Changing a nanobody against the acyl carrier protein of Gemmiger

A tryptophan on one helix is the landmark of this site on the acyl carrier protein from Gemmiger. Around it lie a tyrosine, a cysteine, an arginine and several acidic side chains. The binder was a nanobody (VHH), and each new design was made from the best design so far and compared with it. All structures and binding changes described here were predicted by computation, and none was observed in an experiment.

Target sequence: MQYNDLLEILAEQFDCEPDDLTEDTDLTEDLGADELDATELAWNVGEGIGREVPQEDMAACRTVGDVWRYICENTWHTAQGSF

Starting nanobody: QVQLVESGGGLVQPGGSLRLSCVASGFTSDDAFMNWFRQAPGKEREFVAGVFWSSGSTYYADSVKGRFTVSRDDAKNTVYLQMNSLKPEDTGVYYCKRNDLYTGGVLWGQGTQVTVSS

This is the structural model for those sequences.
Amino acid sequence: MQYNDLLEILAEQFDCEPDDLTEDTDLTEDLGADELDATELAWNVGEGIGREVPQEDMAACRTVGDVWRYICENTWHTAQGSF
Amino acid sequence: QVQLVESGGGLVQPGGSLRLSCVASGFTSDDAFMNWFRQAPGKEREFVAGVFWSSGSTYYADSVKGRFTVSRDDAKNTVYLQMNSLKPEDTGVYYCKRNDLYTGGVLWGQGTQVTVSS
Repeated sequence: MQYNDLLEILAEQFDCEPDDLTEDTDLTEDLGADELDATELAWNVGEGIGREVPQEDMAACRTVGDVWRYICENTWHTAQGSF
Repeated sequence: QVQLVESGGGLVQPGGSLRLSCVASGFTSDDAFMNWFRQAPGKEREFVAGVFWSSGSTYYADSVKGRFTVSRDDAKNTVYLQMNSLKPEDTGVYYCKRNDLYTGGVLWGQGTQVTVSS
């Protein structure tokens, strides 16, 4: 899953443009995210990285950059490469 | 050609410090996330720290937060990992990784060994 894929997921979910998002964009204060949004985001991120993402893990992310850090931590890394 | 070359690894006593460098040669752009990963023997490669090149925003794994600092020198196309208060569990091969945020391209360095032992 690439950074632009994350921006597209967020743009679709929060009805904005990918170009309006930065790593410092706050999911709650800037995008109005609630607990249902955290659930939806967890599902979409999980589809992108190929593993289940608990809602509480996404709820702990404050910014777009926090979600990207989560993706970096939870992407499968092998000798054959990364997703 | 684009390459990432890590350096600065070595043997250090517990409580010691090391600074790793990752030099990017070839074309680089501001639209990158620069990462450090590490791999201990018998374990999976894990994220350590990263920095968004353009903004300078930094992110850390919980296990290193407060002890490690990632930074960049734009003029040298270099990312640093300052490692303080080193512990035996920090032992491993440290890899530099570049995510091109525009193209989605991924590049890995070859790694530098860090050993924390008395």

Residues are numbered sequentially along each chain, without an antibody numbering scheme. At the start, the nanobody's F33, F52 and N99 gathered around that tryptophan, the target's W68. CDR2 also reached the target's E23 and D24, CDR3 met Y3 and N4, and the framework residues F37 and F47 lay against the stretch from R69 to H77.

1. The first change was F52→M in CDR2, where the phenylalanine rested against the target's Y3, E23, G65 and W68. As far as binding the target goes, it was predicted to be strongly detrimental. The complex could not be modelled reliably, so no new contacts could be read. In this setting, a flexible methionine may have been a poor substitute for a flat ring among the target's aromatic residues.

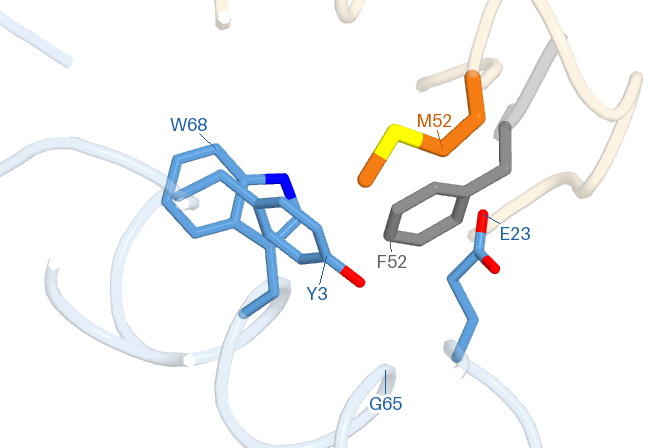
F52→M beside the target's Y3, E23, G65 and W68, with the old side chain in gray, the new one in orange and target residues in blue. Only one of the repeated predictions is pictured each time, with dashes for its possible hydrogen bonds; the description keeps to bonds found in a majority of the models.

2. In CDR3, L101→S replaced a leucine that leaned on the target's Y3 and hydrogen-bonded to N4 through its backbone. The change was predicted to hurt binding badly, and the nanobody's placement became uncertain. Serine keeps the backbone groups but offers little nonpolar surface, so losing the cover over Y3 was the likely cost.

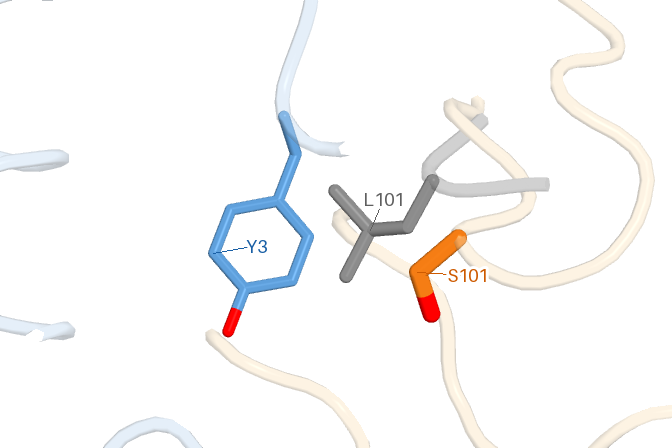
L101→S with the target's Y3.

3. The design S57→L/L101→S altered both the CDR2 serine that hydrogen-bonded to the target's D24 and the leucine beside Y3 and N4. The pair was a large predicted loss for binding, with no dependable structure. Leucine has no hydroxyl to offer a carboxylate, but L101→S had already fared very poorly alone, so the effect of S57→L could not be separated.

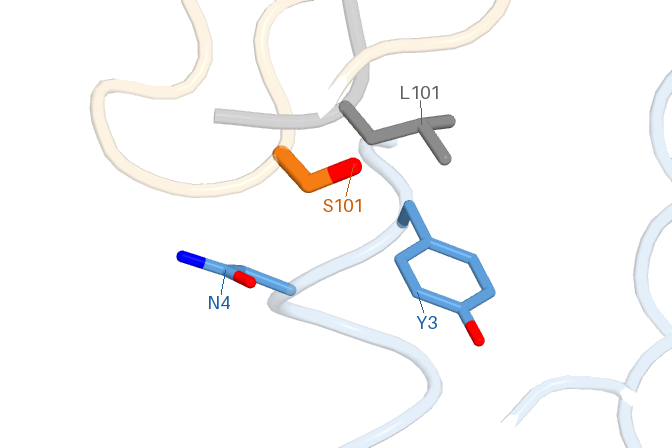
The L101→S change in this pair, with the target's Y3 and N4.

4. N35→D put a negative charge on a CDR1 residue that only grazed the target's C72. The variant showed much poorer predicted binding and no trustworthy binding geometry. So light a contact does not explain the result. One possibility is that a charge was costly to bury at the base of the binding loops.

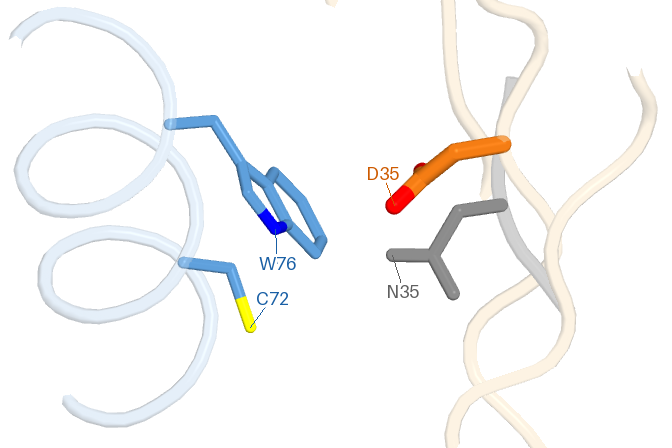
N35→D near the target's C72 and W76.

5. S55→R/Y59→T changed CDR2 at a serine hydrogen-bonded to the target's E23 and at a tyrosine lying across G65, D66 and R69. For binding to the target, the combination was computed to be highly detrimental, and the modelled arrangement was unreliable. Arginine could in principle pair with E23, but it is far longer than serine, while threonine covers much less surface than tyrosine. Either change could have been responsible.

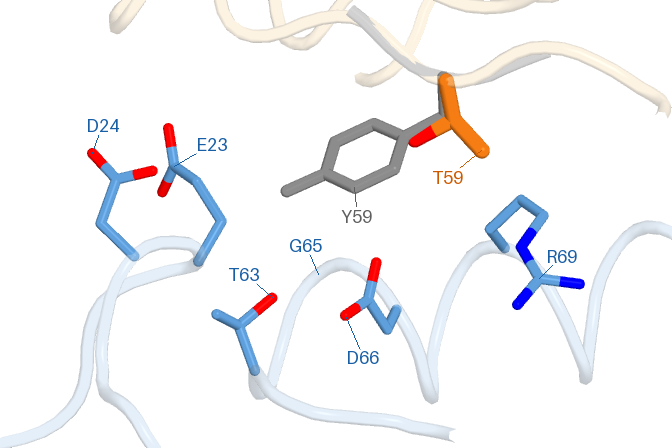
Y59→T, laid onto the earlier design's pose, with the target's E23, D24, T63, G65, D66 and R69.

6. F33→L/F52→M exchanged two rings for nonaromatic side chains. In CDR1, F33 had touched the target's W68 and C72, while F52 had touched Y3, E23, G65 and W68. Together the changes were predicted to hurt binding severely, leaving the contacts unresolved. Stripping both rings from W68 probably removed too much packing, although F52→M alone had been enough for a large drop.

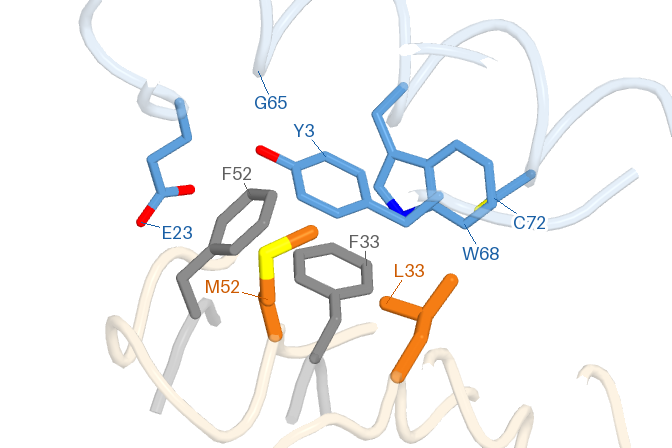
F33→L and F52→M with the target's Y3, E23, G65, W68 and C72.

7. Y59→V shortened the side chain that spanned the target's G65, D66 and R69. It was a clear loss for modelled binding, though milder than the preceding ones. Valine still reached R69 but no longer met G65 or D66. It seemed to be too short to cover the helix surface as the tyrosine ring had.

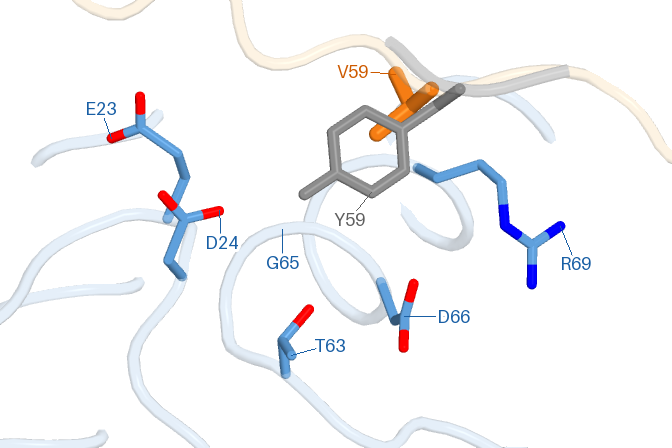
Y59→V with the target's E23, D24, T63, G65, D66 and R69.

8. F33→Y/L101→Q added a hydroxyl to the ring beside the target's W68 and C72, and put an amide in place of the leucine at Y3 and N4. This variant showed far poorer computed binding, and no credible complex emerged. Both changes brought polar groups into largely nonpolar contacts, where shedding water may have gone unrewarded. Neither was tested alone.

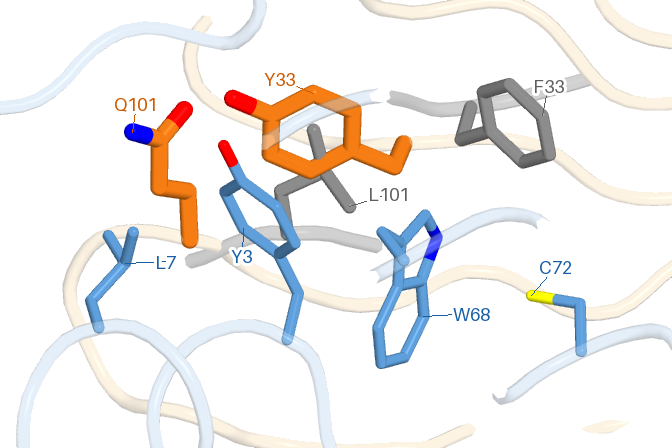
F33→Y and L101→Q with the target's Y3, L7, W68 and C72.

9. Y59→K/Y102→M replaced the tyrosine over the target's G65, D66 and R69, along with a CDR3 tyrosine whose backbone hydrogen-bonded to N4. Where binding was concerned, the pair was predicted to be very detrimental, and its placement could not be trusted. Lysine gave up the ring and might have been repelled by R69, despite the nearby D66. Methionine could in principle have kept the backbone bond, but its share of the loss remained unknown.

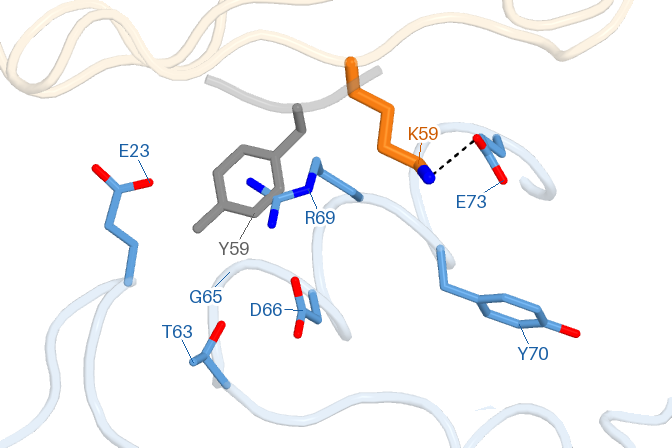
Y59→K with the target's E23, T63, G65, D66, R69, Y70 and E73.

10. F52→Q placed a polar side chain where phenylalanine met the target's Y3, E23, G65 and W68. The change was expected to hurt binding greatly, and the model gave no firm position for the nanobody. An amide might have bonded to E23, but it was probably a poor match for the aromatic surfaces of Y3 and W68.

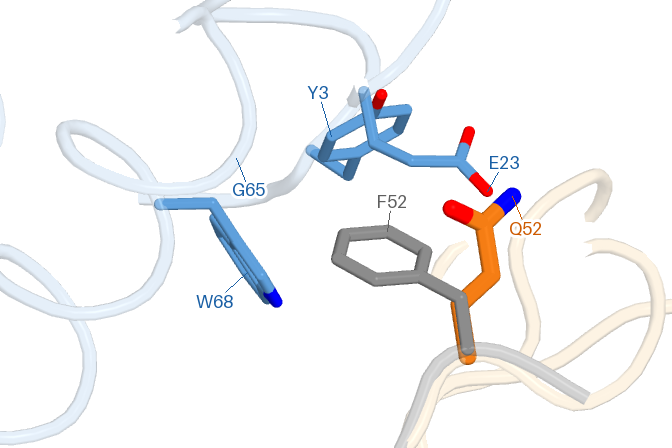
F52→Q, laid onto the earlier design's pose, with the target's Y3, E23, G65 and W68.

11. F52→L offered a branched, nonpolar side chain to the same patch of Y3, E23, G65 and W68 on the target. It was a heavy loss for predicted binding, again without an interpretable interface. Taken with methionine and glutamine, this suggested that the starting arrangement depended on the ring's shape as well as its hydrophobicity.

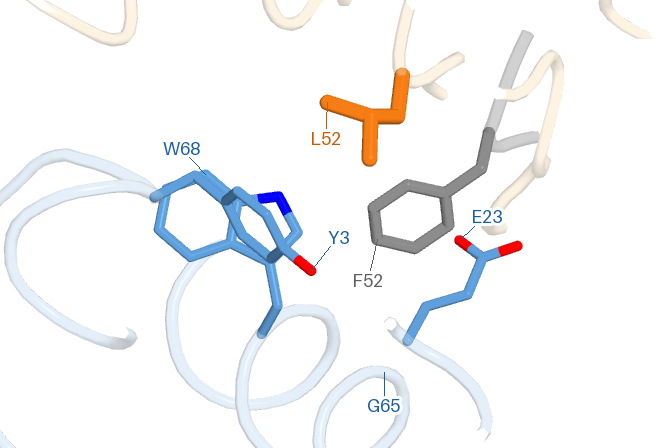
F52→L with the target's Y3, E23, G65 and W68.

12. F33→L was next made alone, removing the ring that contacted the target's W68 and C72. The variant showed much weaker binding in the prediction, and its docking was uncertain. This isolated position 33 as sensitive in its own right, plausibly because leucine presents a smaller, less flat face to tryptophan.

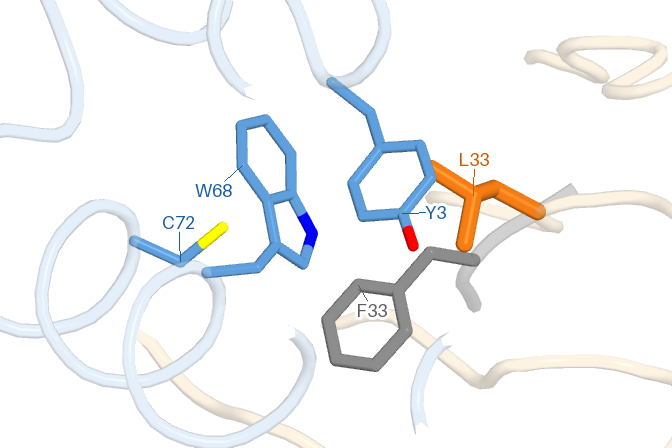
F33→L with the target's Y3, W68 and C72.

13. L101→I moved a branch point in the residue that touched the target's Y3 and bonded to N4 through its backbone. In terms of predicted binding, it was plainly detrimental, though less so than serine. Isoleucine kept the Y3 contact, but the hydrogen bond to N4 disappeared. Branching next to the backbone may have nudged the loop out of position.

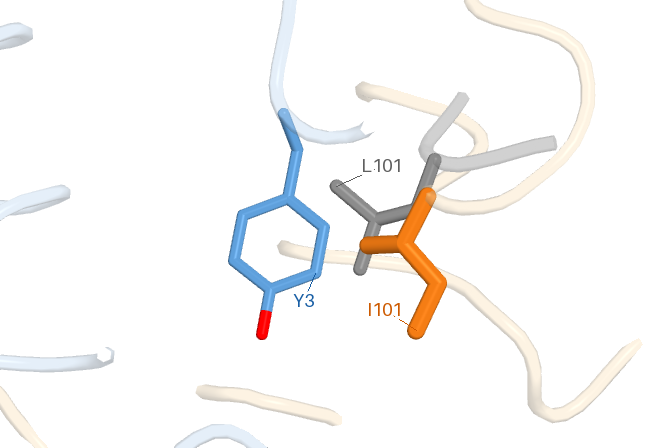
L101→I with the target's Y3.

14. L101→Y put an aromatic ring in place of that same leucine, next to the target's Y3 and N4. The change was computed to hurt binding sharply, and no reliable structure was obtained. Tyrosine may have been too bulky. With smaller, larger and differently branched replacements all ranking lower, the position appeared to need a close fit.

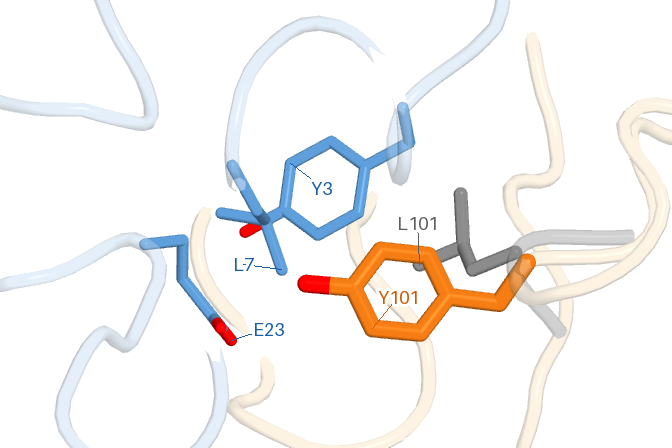
L101→Y, laid onto the earlier design's pose, with the target's Y3, L7 and E23.

15. G104→D gave a charged side chain to a CDR3 glycine that only brushed the target's Q2. It was a clear predicted gain for binding, and this became the best design so far. Aspartate made fuller contact with Q2, although it also came close to the like-charged D5. The nanobody's L101 gained a backbone-to-backbone hydrogen bond with N4, while Y102 lost its own bond to N4 and settled against the target's L7. Replacing a flexible glycine may have reseated the loop well enough to outweigh the repulsion.

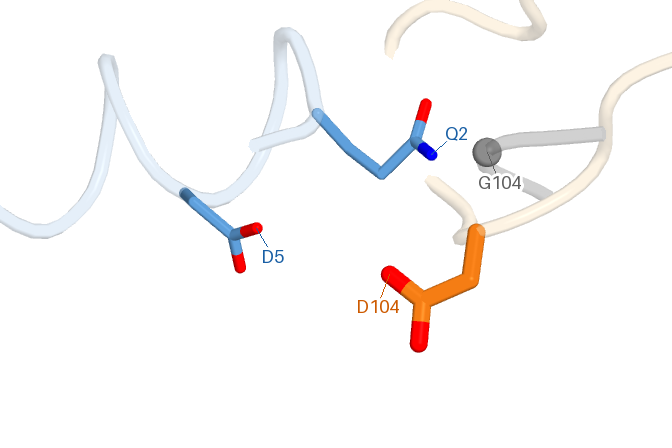
G104→D with the target's Q2 and D5.

16. F52→M/N99→D was made on the design carrying G104→D. There, F52 contacted the target's Y3, E23 and W68, and N99 in CDR3 hydrogen-bonded to Q2 and touched W68. The variant showed clearly better predicted binding, and both changes were kept. The nanobody shifted on the target, and both positions left W68, with M52 resting on Y3 and E23, and D99 on Q2. The nanobody's S57 and Y59 gained hydrogen bonds to E23, and the backbone of T58 gained one to R69. Its E44, F47 and Y59 lost contact with W76, E73 and G65, respectively. Since F52→M had fared so poorly in the starting design, methionine apparently suited only the altered setting. N99→D was never tested alone, so neither change could take the credit.

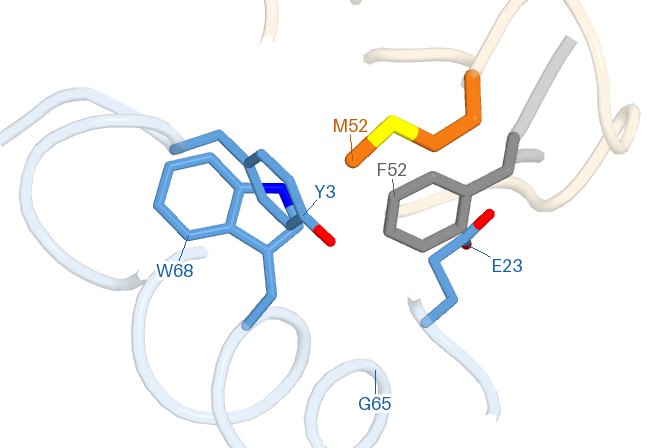
The F52→M change in this pair, with the target's Y3, E23, G65 and W68.

The best design overall carried F52→M/N99→D/G104→D. Its predicted binding was far better than that of the starting nanobody, and its interface was modelled with confidence.

Final nanobody: QVQLVESGGGLVQPGGSLRLSCVASGFTSDDAFMNWFRQAPGKEREFVAGVMWSSGSTYYADSVKGRFTVSRDDAKNTVYLQMNSLKPEDTGVYYCKRDDLYTDGVLWGQGTQVTVSS

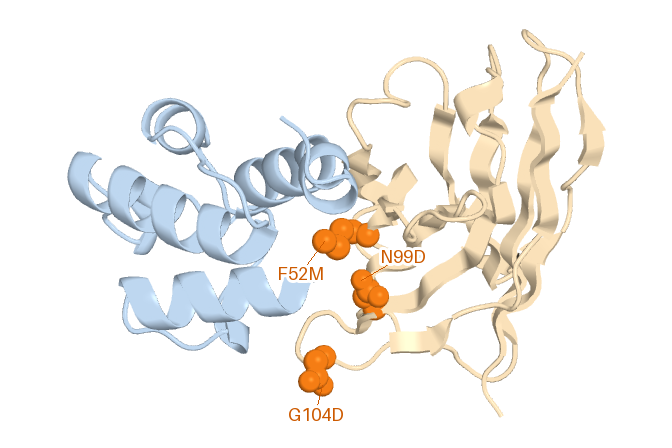
The whole final complex, with the target in pale blue, the nanobody in pale orange and the side chains that differ from the start as orange spheres.

For this target, the predictions favored aromatic cover over the helix bearing W68. In the final model, the nanobody's F33 lay on W68, F47 on C72, and Y59 across W68, R69 and C72. The target's Y3 was met by nonpolar side chains, leucine at 101 and methionine at 52, while the ring of Y102 covered L7, P18 and D19 and bonded to the backbone of L21. Polar contacts completed the interface: the hydroxyl-bearing S55, S57 and Y59 converged on the target's E23, the T58 backbone bonded to R69, and the nanobody's K65 formed a salt bridge with E73.

The predictions argued against giving up the rings at 33 and 59, replacing leucine at 101, or placing aspartate at 35, though these were all tested only in the starting design. Aspartate was accepted near the target's Q2, at 104 alone and at 99 as part of a pair. Position 52 depended on its surroundings: phenylalanine was favored at the start, and methionine was accepted only alongside both CDR3 aspartates, in a shifted pose.